# A nanobody against a bacterial Aha1-like domain protein

The target is a bacterial Activator of Hsp90 ATPase homologue 1/2-like C-terminal domain-containing protein.

Target sequence: MAKKLLTYEIDINASPEKVWHTMLDKETYEQWTAVFSAGSTYEGSWEEGAEIHFFDPDKSGMKAEIAENRLHEYISIKHLSMLQNGESVTGDEEWFPSYENYTFTKENDGTHLLVELEIPEEWAEMFDDMWPKGLQKVKELAES

Starting nanobody, numbered sequentially along the chain: EVQLVESGGGLVQAGGSLRLSCVASGITISTRILAWYRQPPGNERDWVATIMDEGTTYADSVKGRFTVSRDNAKNTLYLQMNSLEPEDTATYYCWDLNSNIWGQGTLVTVSS

All structures and binding outcomes here are a model's predictions, not laboratory measurements.

## Across the binding loops

Round 1. The binder's Thr31, in CDR1, makes a backbone hydrogen bond to target Ser37. What does changing Thr31 to Asp do?

Result: Computed binding goes down. Asp31 keeps that bond and gains contact with target Ala38, including a backbone hydrogen bond, so the contacts do not explain the drop.

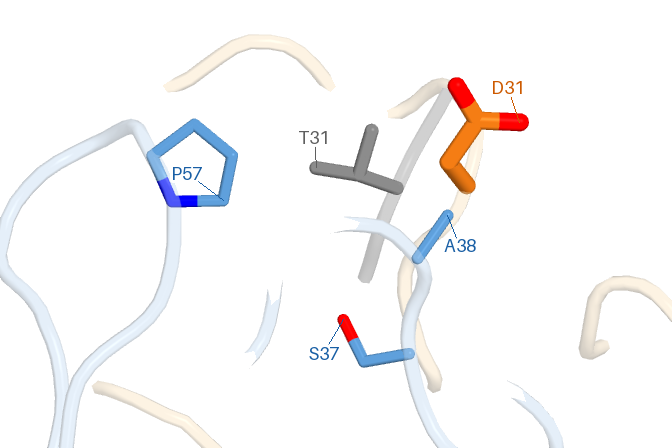
Thr31 to Asp near target Ser37 and Ala38, with the old side chain gray, the new one orange and target residues blue. Only one of the repeated predictions is pictured each time, with dashes for its possible hydrogen bonds; a bond that most other predictions lack is treated as absent in the text.

Round 2. In CDR2, the binder's Thr57 rests against target Asp129 and hydrogen-bonds to it. How does Thr57 to Arg fare?

Result: It scores below the parent, still the starting design. Arg57 forms a salt bridge with Asp129 but also approaches target Lys133, and repulsion between the positive charges may outweigh the gain.

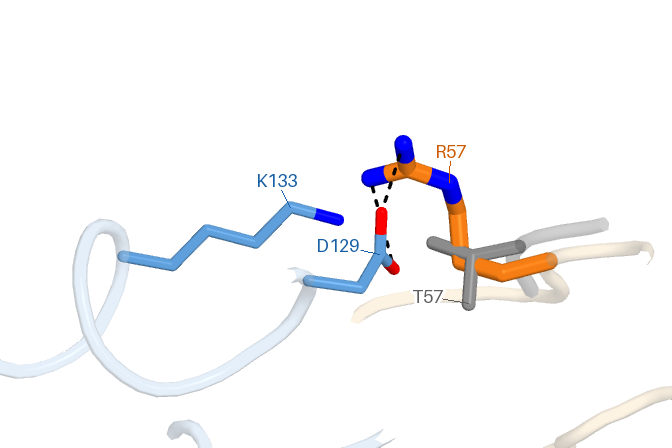
Thr57 to Arg beside target Asp129 and Lys133.

Round 3. The binder's Arg32, in CDR1, forms salt bridges with target Asp56 and Asp58. What follows from Arg32 to Phe?

Result: The change is predicted to be damaging. Phe32 lies against both aspartates, but an uncharged ring cannot pair with them, which probably accounts for the loss.

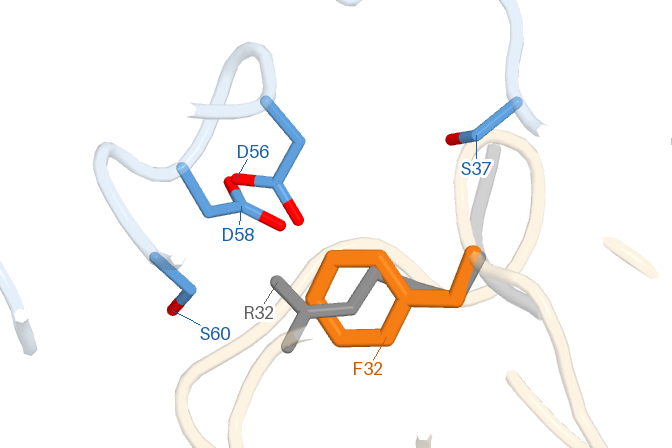
Arg32 to Phe near target Asp56 and Asp58.

Round 4. The binder's Asp53, in CDR2, shares a backbone hydrogen bond with target Phe36. What about Asp53 to Pro?

Result: By the model, this design is far less likely to bind. Pro53 only grazes the target, and binder Met52 loses contact with Phe36. Proline has no backbone NH and restricts the chain's shape, either of which could undo the backbone pairing.

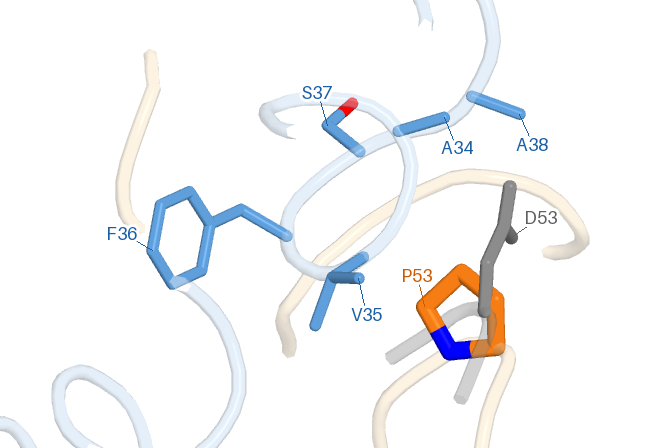
Asp53 to Pro alongside target Ala34, Val35, Phe36 and Ala38.

Round 5. In CDR3, the binder's Asn100 touches target Trp123. How does Asn100 to Ile compare?

Result: A weaker binder is expected. Ile100 contacts both Trp123 and target Met82, a seemingly good hydrophobic match that leaves the decline unexplained.

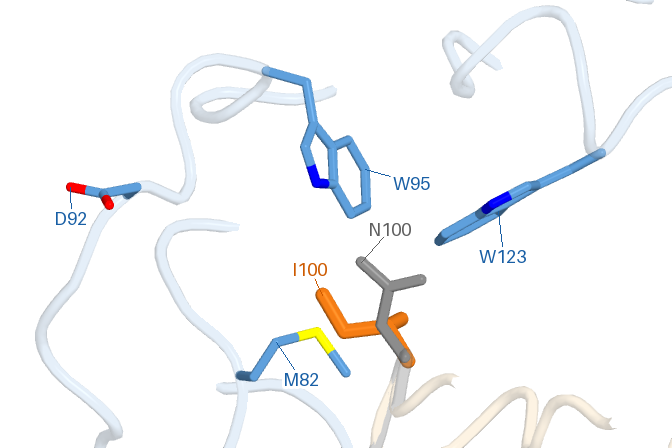
Asn100 to Ile near target Met82 and Trp123.

Round 6. Return to the binder's Arg32 and its salt bridges with target Asp56 and Asp58. What does Arg32 to Tyr do?

Result: Computed binding goes down sharply. Tyr32 hydrogen-bonds to both aspartates, while binder Met52 loses contact with target Phe36. Neutral hydrogen bonds apparently cannot replace the positive charge.

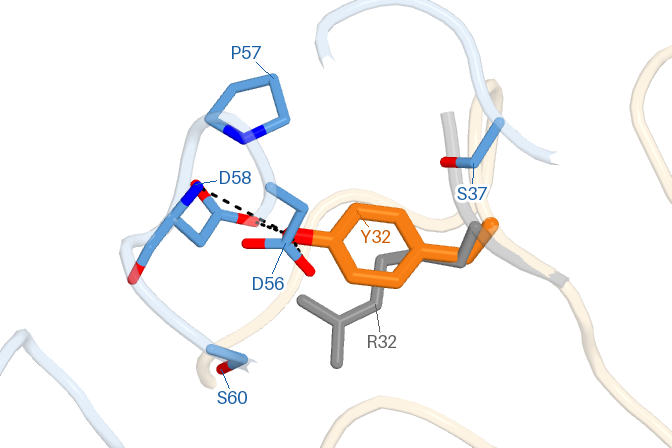
Arg32 to Tyr facing target Asp56 and Asp58.

## CDR3 and its neighbours

Round 7. The binder's Trp95 lies against target Trp123 and Met126, while its Asn98 hydrogen-bonds to target Asp56 and touches Ser60. What happens with Trp95 to Tyr plus Asn98 to Phe?

Result: The pair scores far below the parent. Tyr95 touches and hydrogen-bonds to Trp123 but loses Met126, and Phe98 meets Ser37 and Asp56 without a hydrogen bond. Binder Asn100 and Trp102 also lose their contacts with target Trp123 and Glu122, respectively. Either change could be responsible.

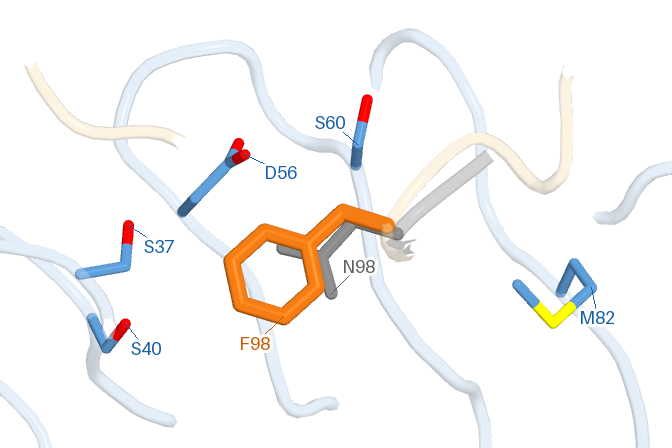
Asn98 to Phe near target Ser37 and Asp56.

Round 8. The binder's Asn98 bonds to target Asp56, and its Asn100 touches target Trp123. How do Asn98 to Glu and Asn100 to Ser fare together?

Result: They are predicted to be very damaging, and the model cannot place the nanobody reliably. A negative charge near Asp56 is a plausible cause, though neither change is tested alone.

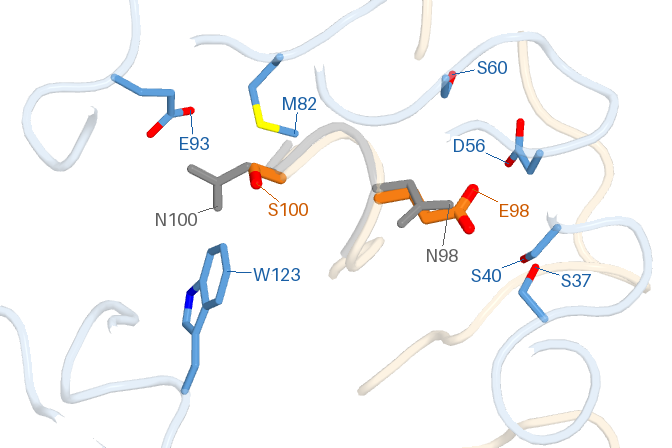
Asn98 to Glu and Asn100 to Ser, with target Asp56, Ser60 and Trp123.

Round 9. The binder's Arg32 and Asn98 both engage target Asp56, and Arg32 also pairs with Asp58. What comes of Arg32 to Glu with Asn98 to Arg?

Result: A much weaker binder is expected, with no dependable binding arrangement. Glu32 would plausibly repel the aspartates, but the effect of Arg98 cannot be separated out.

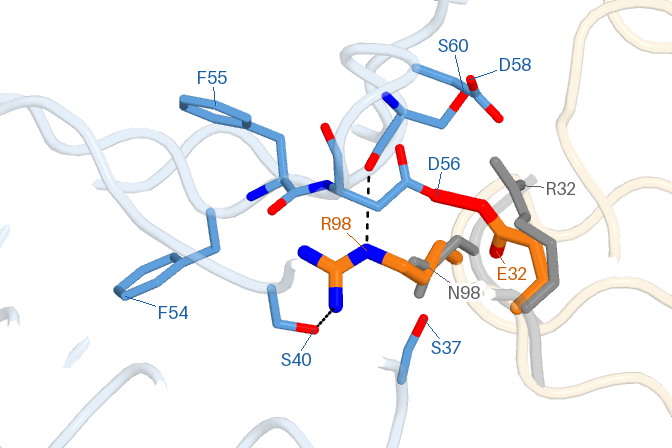
Arg32 to Glu and Asn98 to Arg, with target Asp56 and Asp58.

Round 10. The binder's Ile33, in CDR1, contacts target Phe36 and Met130, and its Leu97 sits against target Trp123, Met126, Phe127 and Met130. What do Ile33 to Val and Leu97 to Trp do?

Result: Computed binding goes up, and this design becomes the parent. Trp97 keeps leucine's partners, Val33 adds Met126, and binder Asn98 trades its Ser60 contact for a hydrogen bond to target Ser37. A large ring beside a smaller neighbour may fit this hydrophobic, helical surface better, but the credit belongs to the pair.

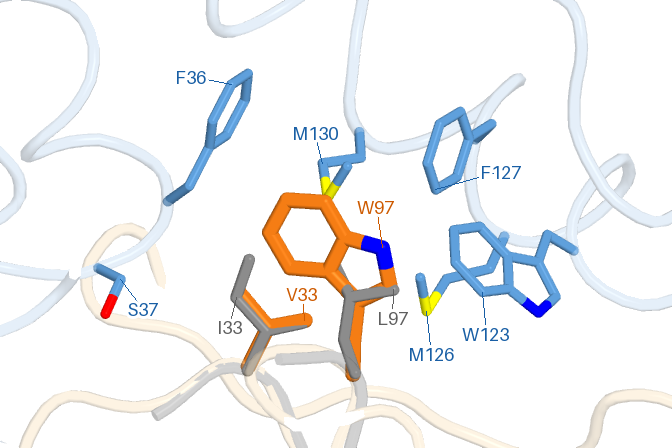
Ile33 to Val and Leu97 to Trp against target Phe36, Trp123, Met126, Phe127 and Met130.

## In and around CDR1

Round 11. The binder's Ala35 just brushes target Met126. How does Ala35 to Gln fare?

Result: The design is far less likely to bind, by the model, and its placement is uncertain. Perhaps a longer, polar side chain has no room beside Met126.

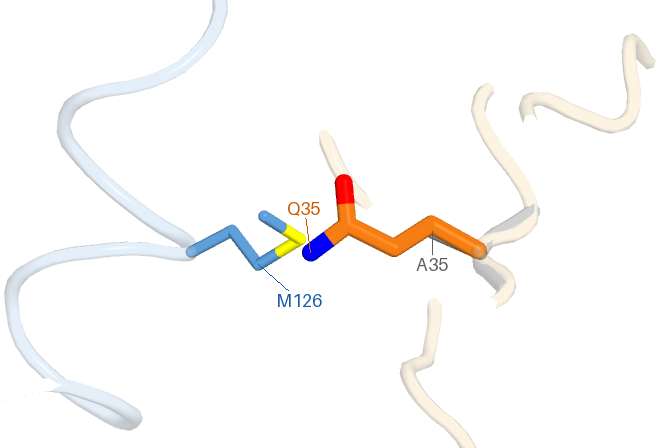
Ala35 to Gln near target Met126, with the variant laid onto the earlier design's pose.

Round 12. In this parent, the binder's Arg32 hydrogen-bonds to target Ser60 as well as pairing with Asp56 and Asp58. What about Arg32 to Gln?

Result: It scores below the parent. Gln32 hardly reaches the aspartates. Together with the other replacements here, this suggests that the site needs a long, positively charged side chain.

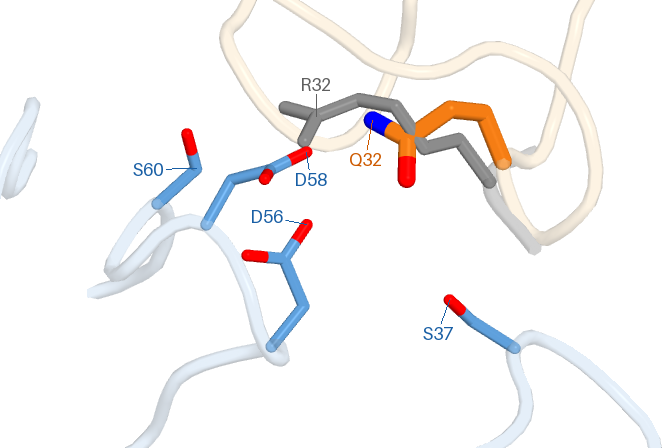
Arg32 to Gln near target Asp56, Asp58 and Ser60.

Round 13. The binder's Thr31 makes a backbone bond to target Ser37 and touches Ala38, while its Trp95 contacts target Trp123 and Met126. What follows from Thr31 to Ser with Trp95 to Glu?

Result: Computed binding goes down steeply. Ser31 keeps its contacts and adds a backbone bond to Ala38. Glu95 hydrogen-bonds to Trp123 but loses the ring's packing, and binder Thr28, Val33 and Asn100 each lose a contact. Removing Trp95 is the likelier cause, though it is not isolated.

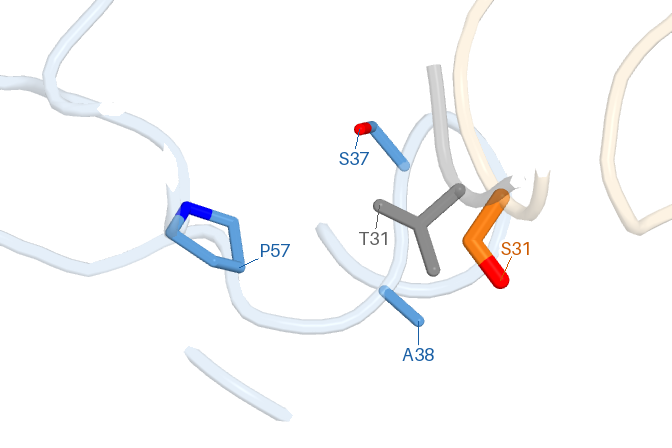
Thr31 to Ser beside target Ser37 and Ala38.

Round 14. The binder's Ile27, in CDR1, lightly touches target Asp58 and Ser60, and its Thr50, in CDR2, rests on target Met126. What do Ile27 to Leu and Thr50 to Ser do?

Result: The pair is predicted to be tolerated, scoring about level with the parent, which stays in place. Leu27 still skims Asp58 and Ser50 still meets Met126, so little seems to shift.

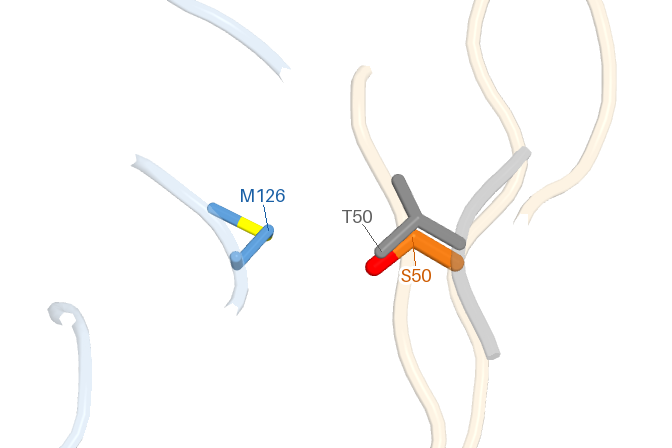
Thr50 to Ser beside target Met126.

## CDR2

Round 15. The binder's Thr57 touches and hydrogen-bonds to target Asp129. How does Thr57 to Ser compare?

Result: The change is predicted to be advantageous and is carried forward. Ser57 hydrogen-bonds to both Asp129 and target Lys133. Unlike arginine, a small neutral hydroxyl can partner either charge, and shedding threonine's methyl group may help it settle.

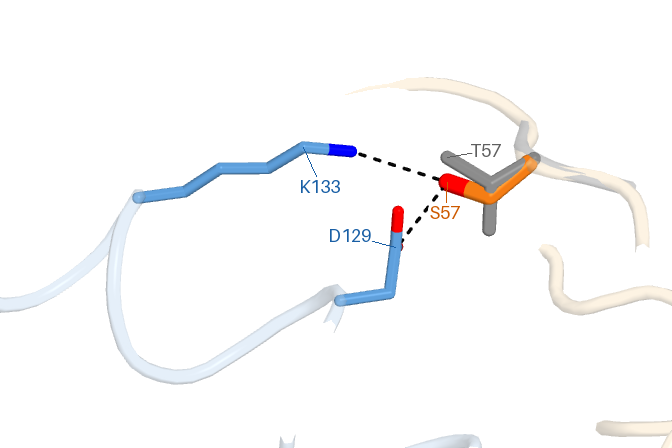
Thr57 to Ser beside target Asp129 and Lys133.

Round 16. The binder's Asp53 pairs its backbone with target Phe36 and touches Ala38. What does Asp53 to Asn do?

Result: A stronger binder is expected, and the change is kept. Asn53 retains those contacts, touches target Ser37 and hydrogen-bonds to the backbone of target Ala34. Binder Thr31 gains a backbone bond to Ala38, while Asn100 loses contact with target Trp123. Asparagine's amide can donate a hydrogen bond where aspartate's carboxylate cannot, which probably helps.

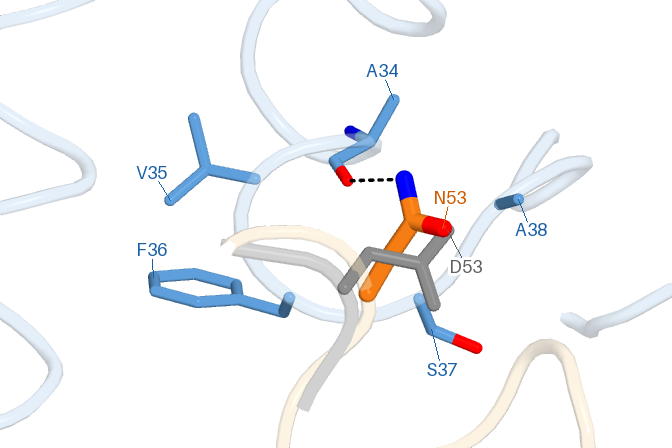
Asp53 to Asn alongside target Ala34, Phe36, Ser37 and Ala38.

## What this target wants from a binder

The best design combines Ile33 to Val, Leu97 to Trp, Thr57 to Ser and Asp53 to Asn. It scores far above the start, and its interface is predicted with confidence.

Final sequence: EVQLVESGGGLVQAGGSLRLSCVASGITISTRVLAWYRQPPGNERDWVATIMNEGTSYADSVKGRFTVSRDNAKNTLYLQMNSLEPEDTATYYCWDWNSNIWGQGTLVTVSS

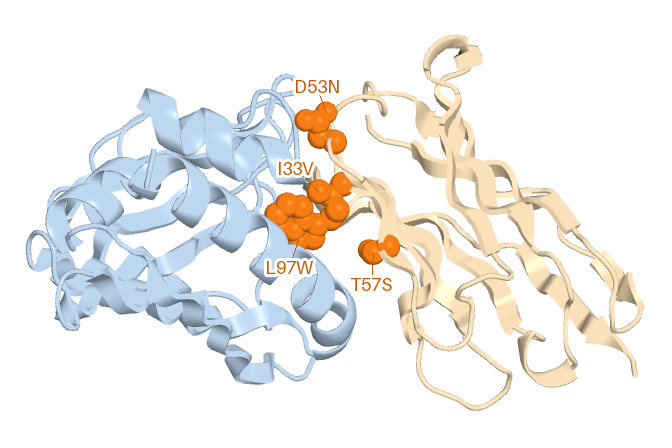
The final complex, with the target pale blue, the binder pale orange and side chains that differ from the start as orange spheres.

The predictions favor hydrophobic cover for the target's Phe36, Trp123, Met126, Phe127 and Met130, supplied by the binder's Val33, Met52, Trp95 and Trp97. Framework residues Tyr37, Arg45, Trp47 and Trp102, never varied here, extend the interface along the helix bearing target Glu122.

Around that patch, they favor specific polar partners on the binder: positively charged Arg32 for target Asp56 and Asp58, neutral Asn98 for Ser37 and Asp56, small Ser57 for Asp129, and Asn53 for the backbone at Ala34 and Phe36.

They disfavor replacing the binder's Arg32, or placing Asp at 31, Gln at 35, Pro at 53, Arg at 57 or Ile at 100. Replacing Trp95 or Asn98 also looks risky, although that evidence comes only from paired changes.